# Reshaping a nanobody against a bacterial L,D-transpeptidase domain

The target was a bacterial protein containing an L,D-transpeptidase catalytic domain, and the sequence used may represent only one domain of it.

Target sequence: MKLRVSLGRQVLELLDDQGRVLRGYPVSTSARGAGEESGSFCTPRGRHYVRAKIGEGLPAHAVFRGRRFTGEICTPELAAAMPERDWILSRILWLCGREPGFNRLGPVDTMARYIYIHGTADEAALGTPASHGCIRMGNADIVDLFERVPAFTEVDIVED

Starting nanobody sequence: QVQLVESGGGLVQAGGSLRLSCAASGFTLDDDLTAWFRRAPGKEREFVAYIFPDGAFTEYTDSVKGRFTISRDHAKNTVSLQMNSLRPEDTAVYYCAKKDGPDSREYKYWGQGTRVTVSA

Predicted starting complex, target first:
């Protein structure tokens, strides 16, 4: 099984070994489009994998900072009170590149850029590019995806 | 005031070893990624290694794999680079760099560098 993220379609798809779509999830990727360089705020392309999974067993809407649970649960009231806060919620799938010189090592390293698949406080924006580089998902959706994919699951990020 | 200070550079014969250290004052290194870069004479700065806060995730440029080891000392608030089996091609100024806290995408803090010279 593997994952495919389409930047053009703003969707994350779970694929079987034959490339058939088992499930699809709306996402929101970078508002600035595709890009691999550190500091670009773009979503990196190419072959990746899930290097680490964070948030096992926590409730949906659990708040993370620095890949650690803060003890907070994000409610609509909390999110509305702090609209400028960078909300990373529910689960984190932390991505690593597989293509040295393109999305791995040096100035183009997806993992060193902290590119995640994670839950968002702005589920209304799913289906449109609105992130700063990460792949945002609905909170119920990331919890579901997290339970289905082991660490080291392949992730292809494509423009189409 | 926030500072990174490298130490441990020097002159060493090929095949020898050095241990570089990066010490932070004014902040902690254990809340984000710390990396080593180097700049050889006449070349651009290049990535050498990085280590994440938990110490379990490390990565190295191919030319140093198996020879260099990056490690963290939480109690001393330092990151070290153990360099074994040194080659003349490792001659460079080595820089420590740190991300700007949780979820940062840029290296914000840089040390002044420590010079390593590997003689044939």
């Amino acid at each position: 099984m593997k994952l495919r993220v389409s930047l053009g379609r703003q969707v994350l798809e779970l694929l079987d070994d034959q490339g058939r779509v088992l499930r699809g999830y709306p996402v929101s990727t970078s508002a600035r489009g595709a890009g691999e360089e550190s500091g670009s705020f773009c979503t990196p392309r190419g072959r990746h994998y899930v290097r680490a999974k964070i948030g096992e067993g926590l409730p949906a809407h659990a708040v993370f900072r620095g890949r650690r649970f803060t003890g907070e649960i994000c409610t609509p009231e909390l999110a509305a009170a702090m609209p400028e806060r960078d909300w990373i919620l529910s689960r984190i799938l932390w991505l690593c590149g597989r293509e040295p010189g393109f999305n791995r090592l040096g100035p183009v390293d997806t993992m060193a850029r902290y590119i995640y698949i994670h839950g968002t406080a702005d589920e209304a924006a799913l289906g449109t590019p609105a992130s700063h580089g990460c792949i945002r998902m609905g909170n119920a959706d990331i919890v579901d995806l997290f339970e289905r994919v082991p660490a080291f699951t392949e992730v292809d990020i494509v423009e189409d | 005031q926030v500072q990174l200070v490298e130490s441990g550079g020097g002159l060493v014969q090929a095949g020898g070893s050095l241990r570089l250290s990066c010490a932070a004052s004014g902040f902690t290194l254990d809340d984000d990624l710390t990396a080593w870069f180097r700049r050889a004479p006449g070349k651009e700065r290049e990535f050498v290694a990085y280590i994440f806060p938990d110490g379990a995730f490390t990565e190295y440029t191919d030319s140093v794999k198996g020879r260099f080891t990056i490690s963290r000392d939480h109690a001393k608030n330092t990151v070290s680079l153990q360099m074994n089996s040194l080659r003349p091609e490792d001659t460079a100024v080595y820089y420590c760099a740190k991300k700007d806290g949780p979820d940062s995408r840029e290296y914000k803090y840089w040390g002044q560098g420590t010079r390593v010279t590997v003689s044939a």

The target's site combined a largely hydrophobic patch, comprising Trp94, Met111, Ala112 and Tyr114, with charged residues including Arg51, Arg65, Arg67, Arg104 and Asp109. Numbering runs sequentially along each chain and follows no antibody scheme. All structures were predicted, and the binding outcomes were computed from their interfaces rather than measured.

## Phenylalanine in place of Tyr50

The binder's Tyr50, in CDR2, hydrogen-bonded to target Asp109 and lay against that residue and Ala112. With phenylalanine there, predicted binding was worse, and the starting design remained the parent sequence, the best so far on which the next design was built.

The variant could not be placed reliably on the target. Since only a hydroxyl had been removed, its hydrogen bond probably helped seat the nanobody.

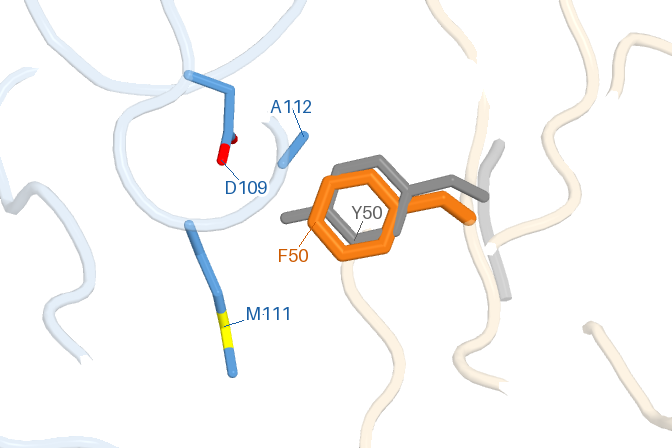
Phenylalanine (new side chain, orange) in place of Tyr50 (old side chain, gray), with target Asp109, Met111 and Ala112 in blue. Throughout, dashed lines are the polar contacts of just the one model drawn; the text counts only contacts that most of the models share.

## Serine, aspartate and arginine in place of Asp30, Gly101 and Asp103

The binder's Asp30 and Gly101 had no consistent partners, whereas its Asp103, in CDR3, formed a salt bridge with target Arg67 and a hydrogen bond to target Tyr116. Computed affinity following the three replacements turned out lower, and they were dropped.

No dependable complex emerged. Reversing a charge beside Arg67 might have contributed, but that replacement was not tested alone.

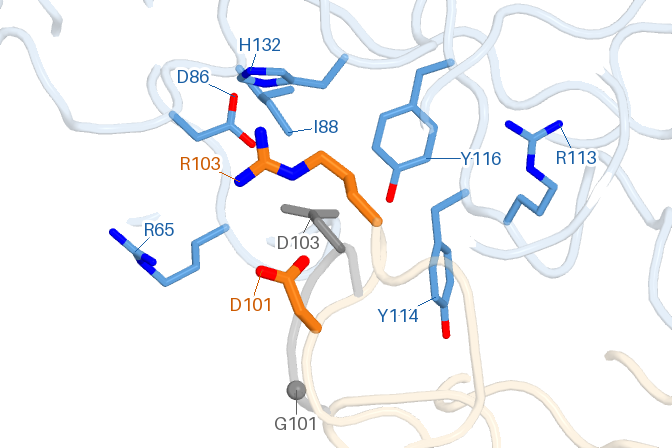
Arginine in place of Asp103 and aspartate in place of Gly101, overlaid on the earlier pose near target Arg65, Asp86, Tyr114 and Tyr116.

## Arginine in place of Asp32

The binder's Asp32, in CDR1, rested on target Tyr114 and hydrogen-bonded to it. Per the model, arginine here probably left recognition of the target intact, and the parent sequence was kept.

The arginine found no lasting partner. Binder Leu33 lost its backbone hydrogen bond to target Tyr114, while binder Arg105 gained a main-chain bond to target Gly39. Asp32 thus seemed dispensable in this background.

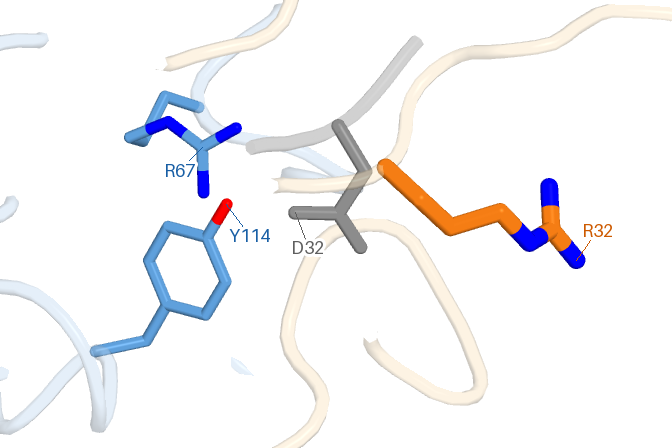
Arginine in place of Asp32, beside target Arg67 and Tyr114.

## Phenylalanine, glycine and phenylalanine in place of Asp32, Tyr50 and Ser104

In the parent sequence, Asp32 bonded to target Tyr114, Tyr50 bonded to target Asp109, and Ser104 grazed target Ala112 and Tyr114. Relative to that parent, modelled affinity decreased, and the design was set aside.

Its binding geometry was uncertain. Glycine removed both the ring and the hydroxyl of Tyr50, a plausible cost, although either phenylalanine could also have interfered.

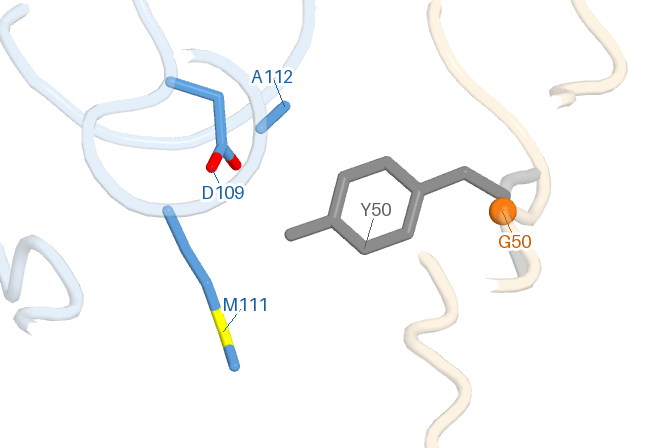
Glycine in place of Tyr50, with target Asp109, Met111 and Ala112.

## Asparagine, tyrosine and asparagine in place of Asp32, Leu33 and Arg105

The binder's Asp32 and the backbone of its Leu33 both bonded to target Tyr114, and the leucine touched target Ala112. Binder Arg105 lay against target Phe41 and made hydrogen bonds with target Ser38 and the Arg113 backbone. Under these replacements, binding was predicted to be worse, and none was kept.

The prediction settled on no convincing arrangement. Tyrosine may have been too bulky for the leucine's place, but the effects could not be separated.

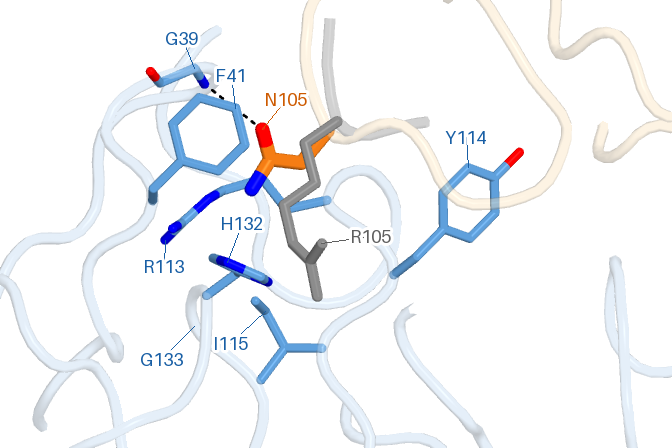
Asparagine in place of Arg105, near target Gly39, Phe41 and Arg113.

## Serine, tyrosine and arginine in place of Asp32, Pro102 and Glu106

Binder Asp32 contacted target Tyr114, while in CDR3 Pro102 sat against target Arg65 and Gly66, and Glu106 against target Gly39. Expected affinity came out lower, so the parent sequence stood.

There was no trustworthy pose to inspect. Removing two acids and adding an arginine may have been a poor match for this arginine-rich surface.

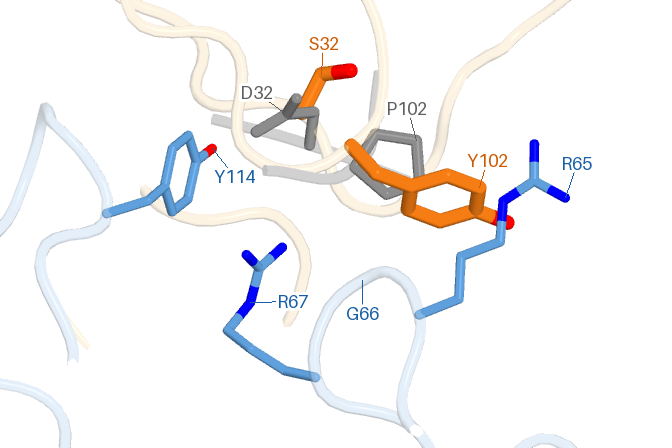
Tyrosine in place of Pro102 and serine in place of Asp32, with target Arg65, Gly66, Arg67 and Tyr114.

## Threonine, glutamate and threonine in place of Tyr50, Lys99 and Ser104

The binder's Lys99 donated a hydrogen bond to the backbone of target Ala112 and leaned on target Tyr114. Its Tyr50 engaged target Asp109, and its Ser104 made only glancing contact. According to the model, these replacements probably impaired recognition, and they were discarded.

The nanobody's position was again unresolved. Glutamate could not be expected to donate lysine's hydrogen bond, nor threonine to match tyrosine's reach, so either might have been responsible.

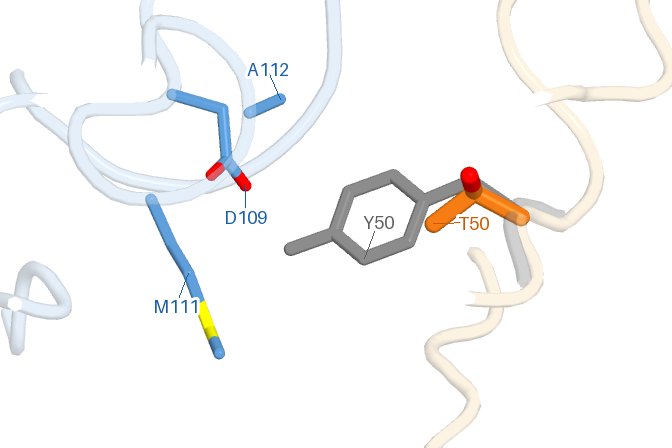
Threonine in place of Tyr50, superimposed on the earlier pose with target Asp109, Met111 and Ala112.

## Isoleucine, aspartate and arginine in place of Gly55, Gly101 and Asp103

Neither binder glycine made steady contact, while Asp103 paired with target Arg67 and Tyr116. With the parent sequence as reference, predicted affinity increased greatly, and this design became the new parent.

In CDR2, Ile55 packed against target Ala52 and Trp94, and Asp54 gained a salt bridge to target Arg67. Binder Asp101 paired with target Arg65, although Arg103 brought a like charge near that same residue and binder Leu33 lost its contacts.

The same CDR3 replacements had fared worse alongside Ser30. Covering the hydrophobic patch with isoleucine was therefore the likeliest source of the gain, though it was never tested alone.

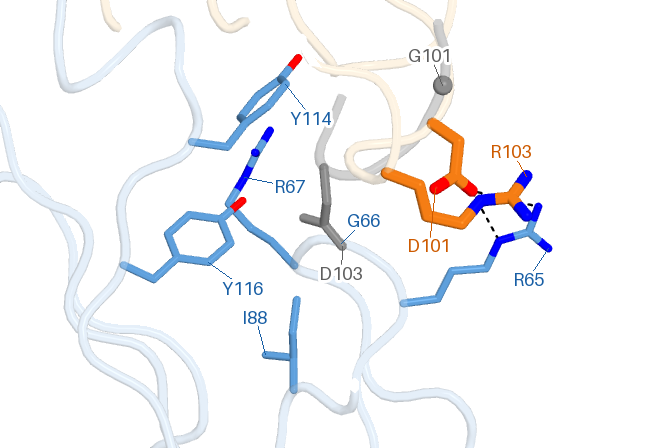
Arginine in place of Asp103 and aspartate in place of Gly101, near target Arg65, Arg67, Tyr114 and Tyr116.

## Glutamine, tyrosine and glutamine in place of Asp32, Phe57 and Asp101

In the new parent sequence, Asp32 formed a salt bridge with target Arg67 besides bonding to Tyr114. Binder Phe57 lay on target Arg51 and Met111, and binder Asp101 paired with target Arg65. Under the three replacements, modelled binding was far worse, and the parent was retained.

No reliable complex was obtained. Neutral glutamines could not preserve the salt bridges, which probably mattered, although the added hydroxyl at position 57 may have contributed.

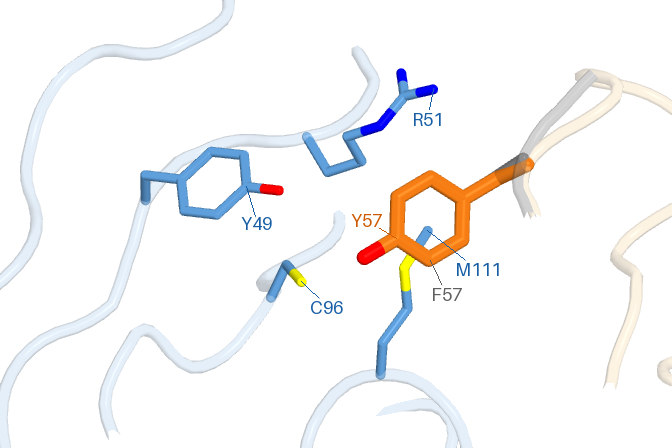
Tyrosine in place of Phe57, among target Tyr49, Arg51, Cys96 and Met111.

## Serine, glycine and glycine in place of Asp32, Ala56 and Ser104

Binder Asp32 held target Arg67 and Tyr114, whereas Ala56 and Ser104 merely brushed target Arg51 and Tyr114, respectively. Computed affinity turned out lower, and the replacements were not carried forward.

Ser32 scarcely reached target Tyr114, Gly56 had no stable contact, and Gly104 remained marginal. Binder Leu33 recovered its contacts, but Ile55 slipped off target Ala52. Losing the acid at position 32 seemed the likeliest cost.

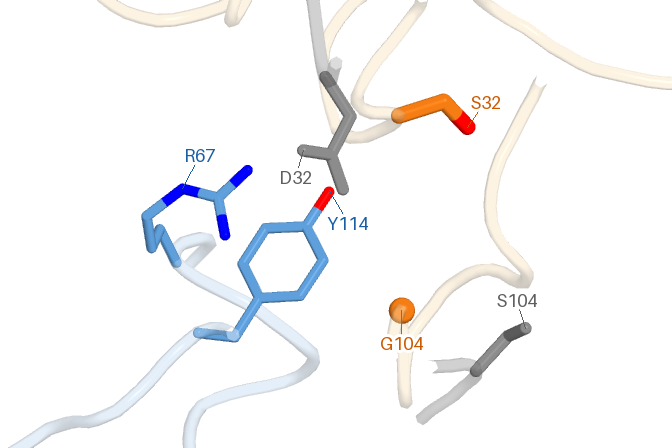
Serine in place of Asp32 and glycine in place of Ser104, with target Arg67 and Tyr114.

## Serine in place of Asp32

This design changed only binder Asp32, the partner of target Arg67 and Tyr114. Per the model, serine probably impaired recognition severely, so aspartate stayed.

The serine only skimmed Tyr114, and the binder's framework Phe47 lost contact with target Gly106. Position 32 had tolerated arginine before the salt bridge to Arg67 appeared, so its importance apparently depended on the background. The milder loss in the preceding design suggested that the glycines had partly compensated.

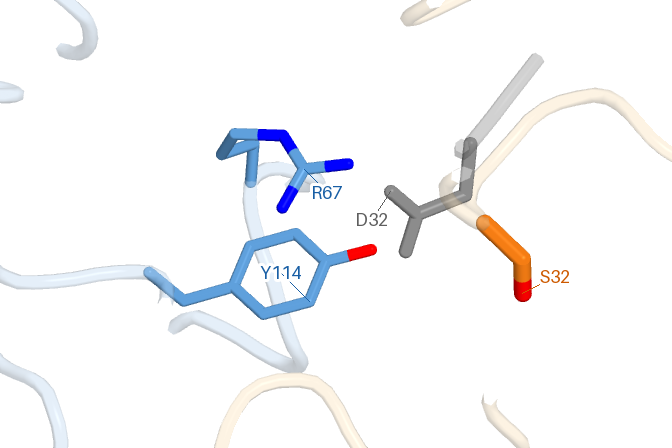
Serine in place of Asp32, beside target Arg67 and Tyr114.

## Serine, tyrosine and serine in place of Asp30, Pro102 and Arg105

Binder Asp30 had no regular partner, and Pro102 touched target Gly66. Binder Arg105 lay on target Phe41 and bonded to the backbone of target Arg113, close to that residue's positive charge. Against the parent sequence, predicted affinity increased, and all three replacements were adopted.

Ser105 hydrogen-bonded with target Ser38 and the Gly39 backbone, Tyr102 lightly touched target Arg65 and Tyr114, and Ser30 stayed free. Binder Leu33 and Arg103 gained packing against target Ala112 and Ile88, respectively. Relief of repulsion near Arg113 was a plausible explanation, but it was not isolated, and an earlier design containing neutral Asn105 had fared worse.

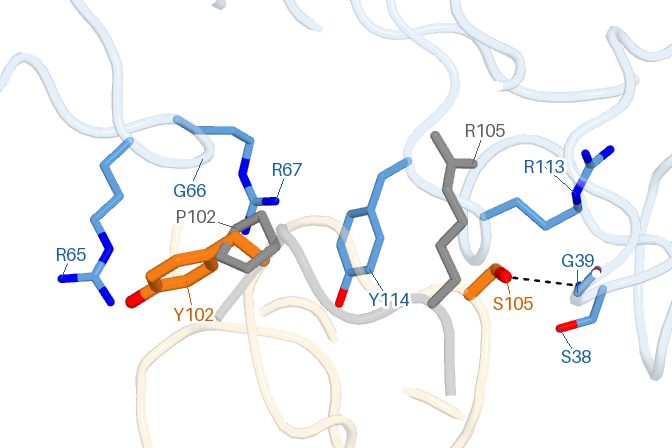
Serine in place of Arg105 and tyrosine in place of Pro102, with target Ser38, Gly39, Arg65, Arg113 and Tyr114.

## Arginine, tyrosine and threonine in place of Tyr50, Asp54 and Ser105

In the binder, Tyr50 bonded to target Asp109, Asp54 paired with target Arg67, and Ser105 bonded to target Ser38 and Gly39. Under these replacements, binding was expected to be far worse, and the parent sequence was unchanged.

Arg50 formed a salt bridge with Asp109 but also approached target Arg104. Tyr54 touched the target's Ile54, and Thr105 kept the bond to Ser38. Binder Asp32 and Phe47 lost hold of target Tyr114 and Gly106, respectively. Repulsion and the missing Asp54 salt bridge probably outweighed the new contacts.

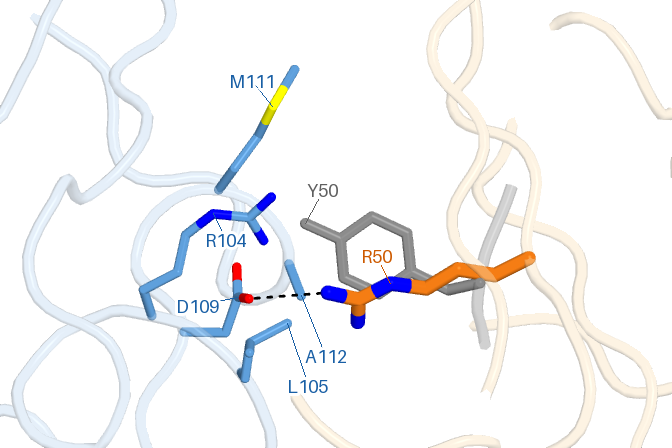
Arginine in place of Tyr50, near target Arg104, Asp109 and Ala112.

## Tyrosine, leucine and histidine in place of Ala56, Lys99 and Tyr102

Binder Lys99 bonded to the backbone of target Ala112 and rested on Tyr114. Binder Ala56 just reached target Arg51, and Tyr102 grazed target Arg65 and Tyr114. Modelled affinity came out much lower, and the design was dropped.

Leu99 preserved the packing but not the hydrogen bond, Tyr56 remained peripheral, and His102 met target Gly66. Binder Asp32 also lost contact with target Tyr114. As in the design containing Glu99, the missing lysine amine was a reasonable suspect.

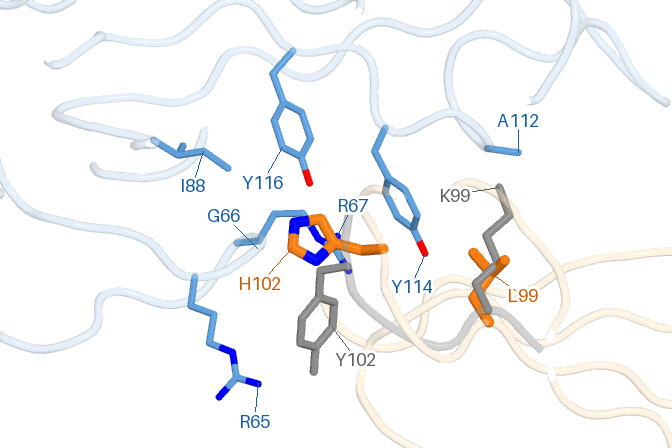
Leucine in place of Lys99 and histidine in place of Tyr102, with target Arg65, Gly66, Ala112 and Tyr114.

## Lysine in place of Tyr107

The binder's Tyr107, in CDR3, had no persistent contact with the target. Per the model, lysine here probably enhanced recognition, and this design became the parent sequence.

Lys107 made no steady contact either. Elsewhere, the backbones of binder Asp31 and Leu33 gained hydrogen bonds to target Arg67 and Tyr114, respectively, and binder Tyr50 bonded to the backbone of target Gly106. Binder Asp32 released both its partners. The effect appeared indirect, and the contacts did not explain how lysine produced it.

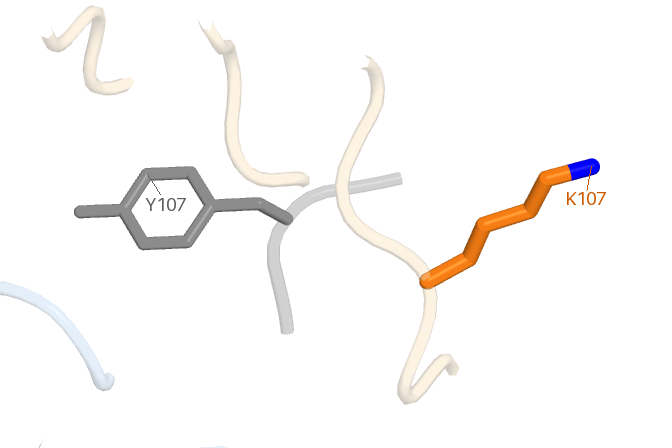
Lysine in place of Tyr107, with the old binder overlaid on the new pose and no target residue close enough to draw.

## Threonine, tyrosine and tyrosine in place of Tyr50, Phe52 and Arg103

Binder Tyr50 now bonded to target Gly106 while resting on Asp109 and Ala112. Binder Phe52 covered target Trp94, Met111 and Ala112, and Arg103 brushed target Tyr114 and Cys134. Compared with the parent sequence, computed affinity decreased sharply, and the replacements were rejected.

Thr50 made no sustained contact. Tyr52 kept the ring's packing and bonded to target Asp109, Tyr103 met target Arg85, and binder Glu106 traded target Phe41 for a salt bridge with Arg113. Binder Ile55 lost contact with target Met111. The additions apparently could not make up for losing Tyr50, although the other replacements may have carried costs too.

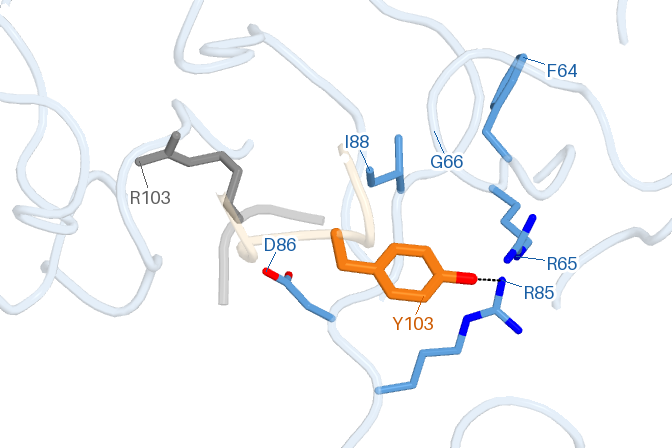
Tyrosine in place of Arg103, with the old binder overlaid on the new pose near target Arg65, Arg85, Asp86 and Ile88.

## The best design and what the predictions favored

The best design was the one that introduced Lys107, and it also carried Ser30, Ile55, Asp101, Tyr102, Arg103 and Ser105. Its interface was confidently modelled, and it was predicted to bind far better than the starting nanobody.

Final sequence: QVQLVESGGGLVQAGGSLRLSCAASGFTLSDDLTAWFRRAPGKEREFVAYIFPDIAFTEYTDSVKGRFTISRDHAKNTVSLQMNSLRPEDTAVYYCAKKDDYRSSEKKYWGQGTRVTVSA

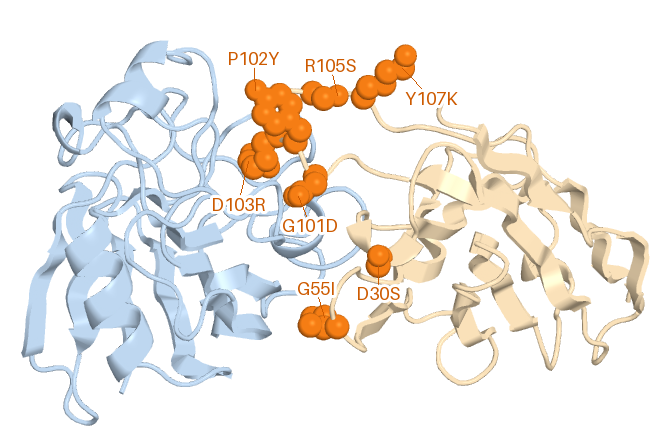
The final complex, with the target pale blue, the binder pale orange and side chains that differ from the start shown as orange spheres.

The predictions favored a hydrophobic CDR2 face, with Phe52, Pro53, Ile55 and Phe57 covering the target around Trp94 and Met111, flanked by binder Leu33 and Phe47. They also favored tyrosine at binder position 50, for its ring and hydroxyl, and lysine at 99, as a hydrogen-bond donor to the backbone of target Ala112. Every design replacing either fared worse, though only Tyr50 was changed alone.

Around that core, the predictions favored acids facing the target's arginines: binder Asp54 and Asp101 at Arg67, binder Asp31 at Arg68, and binder Glu59 at Arg104. A small polar residue suited binder position 105, and lysine was preferred to tyrosine at 107, outside the contact surface. The changes to avoid appeared to be shortening Tyr50, removing the Lys99 amine, bringing positive charge near target Arg104, and removing a paired acid without compensation. Which acids were paired shifted with the background, as binder Asp32 showed, so each new parent sequence needed a fresh look.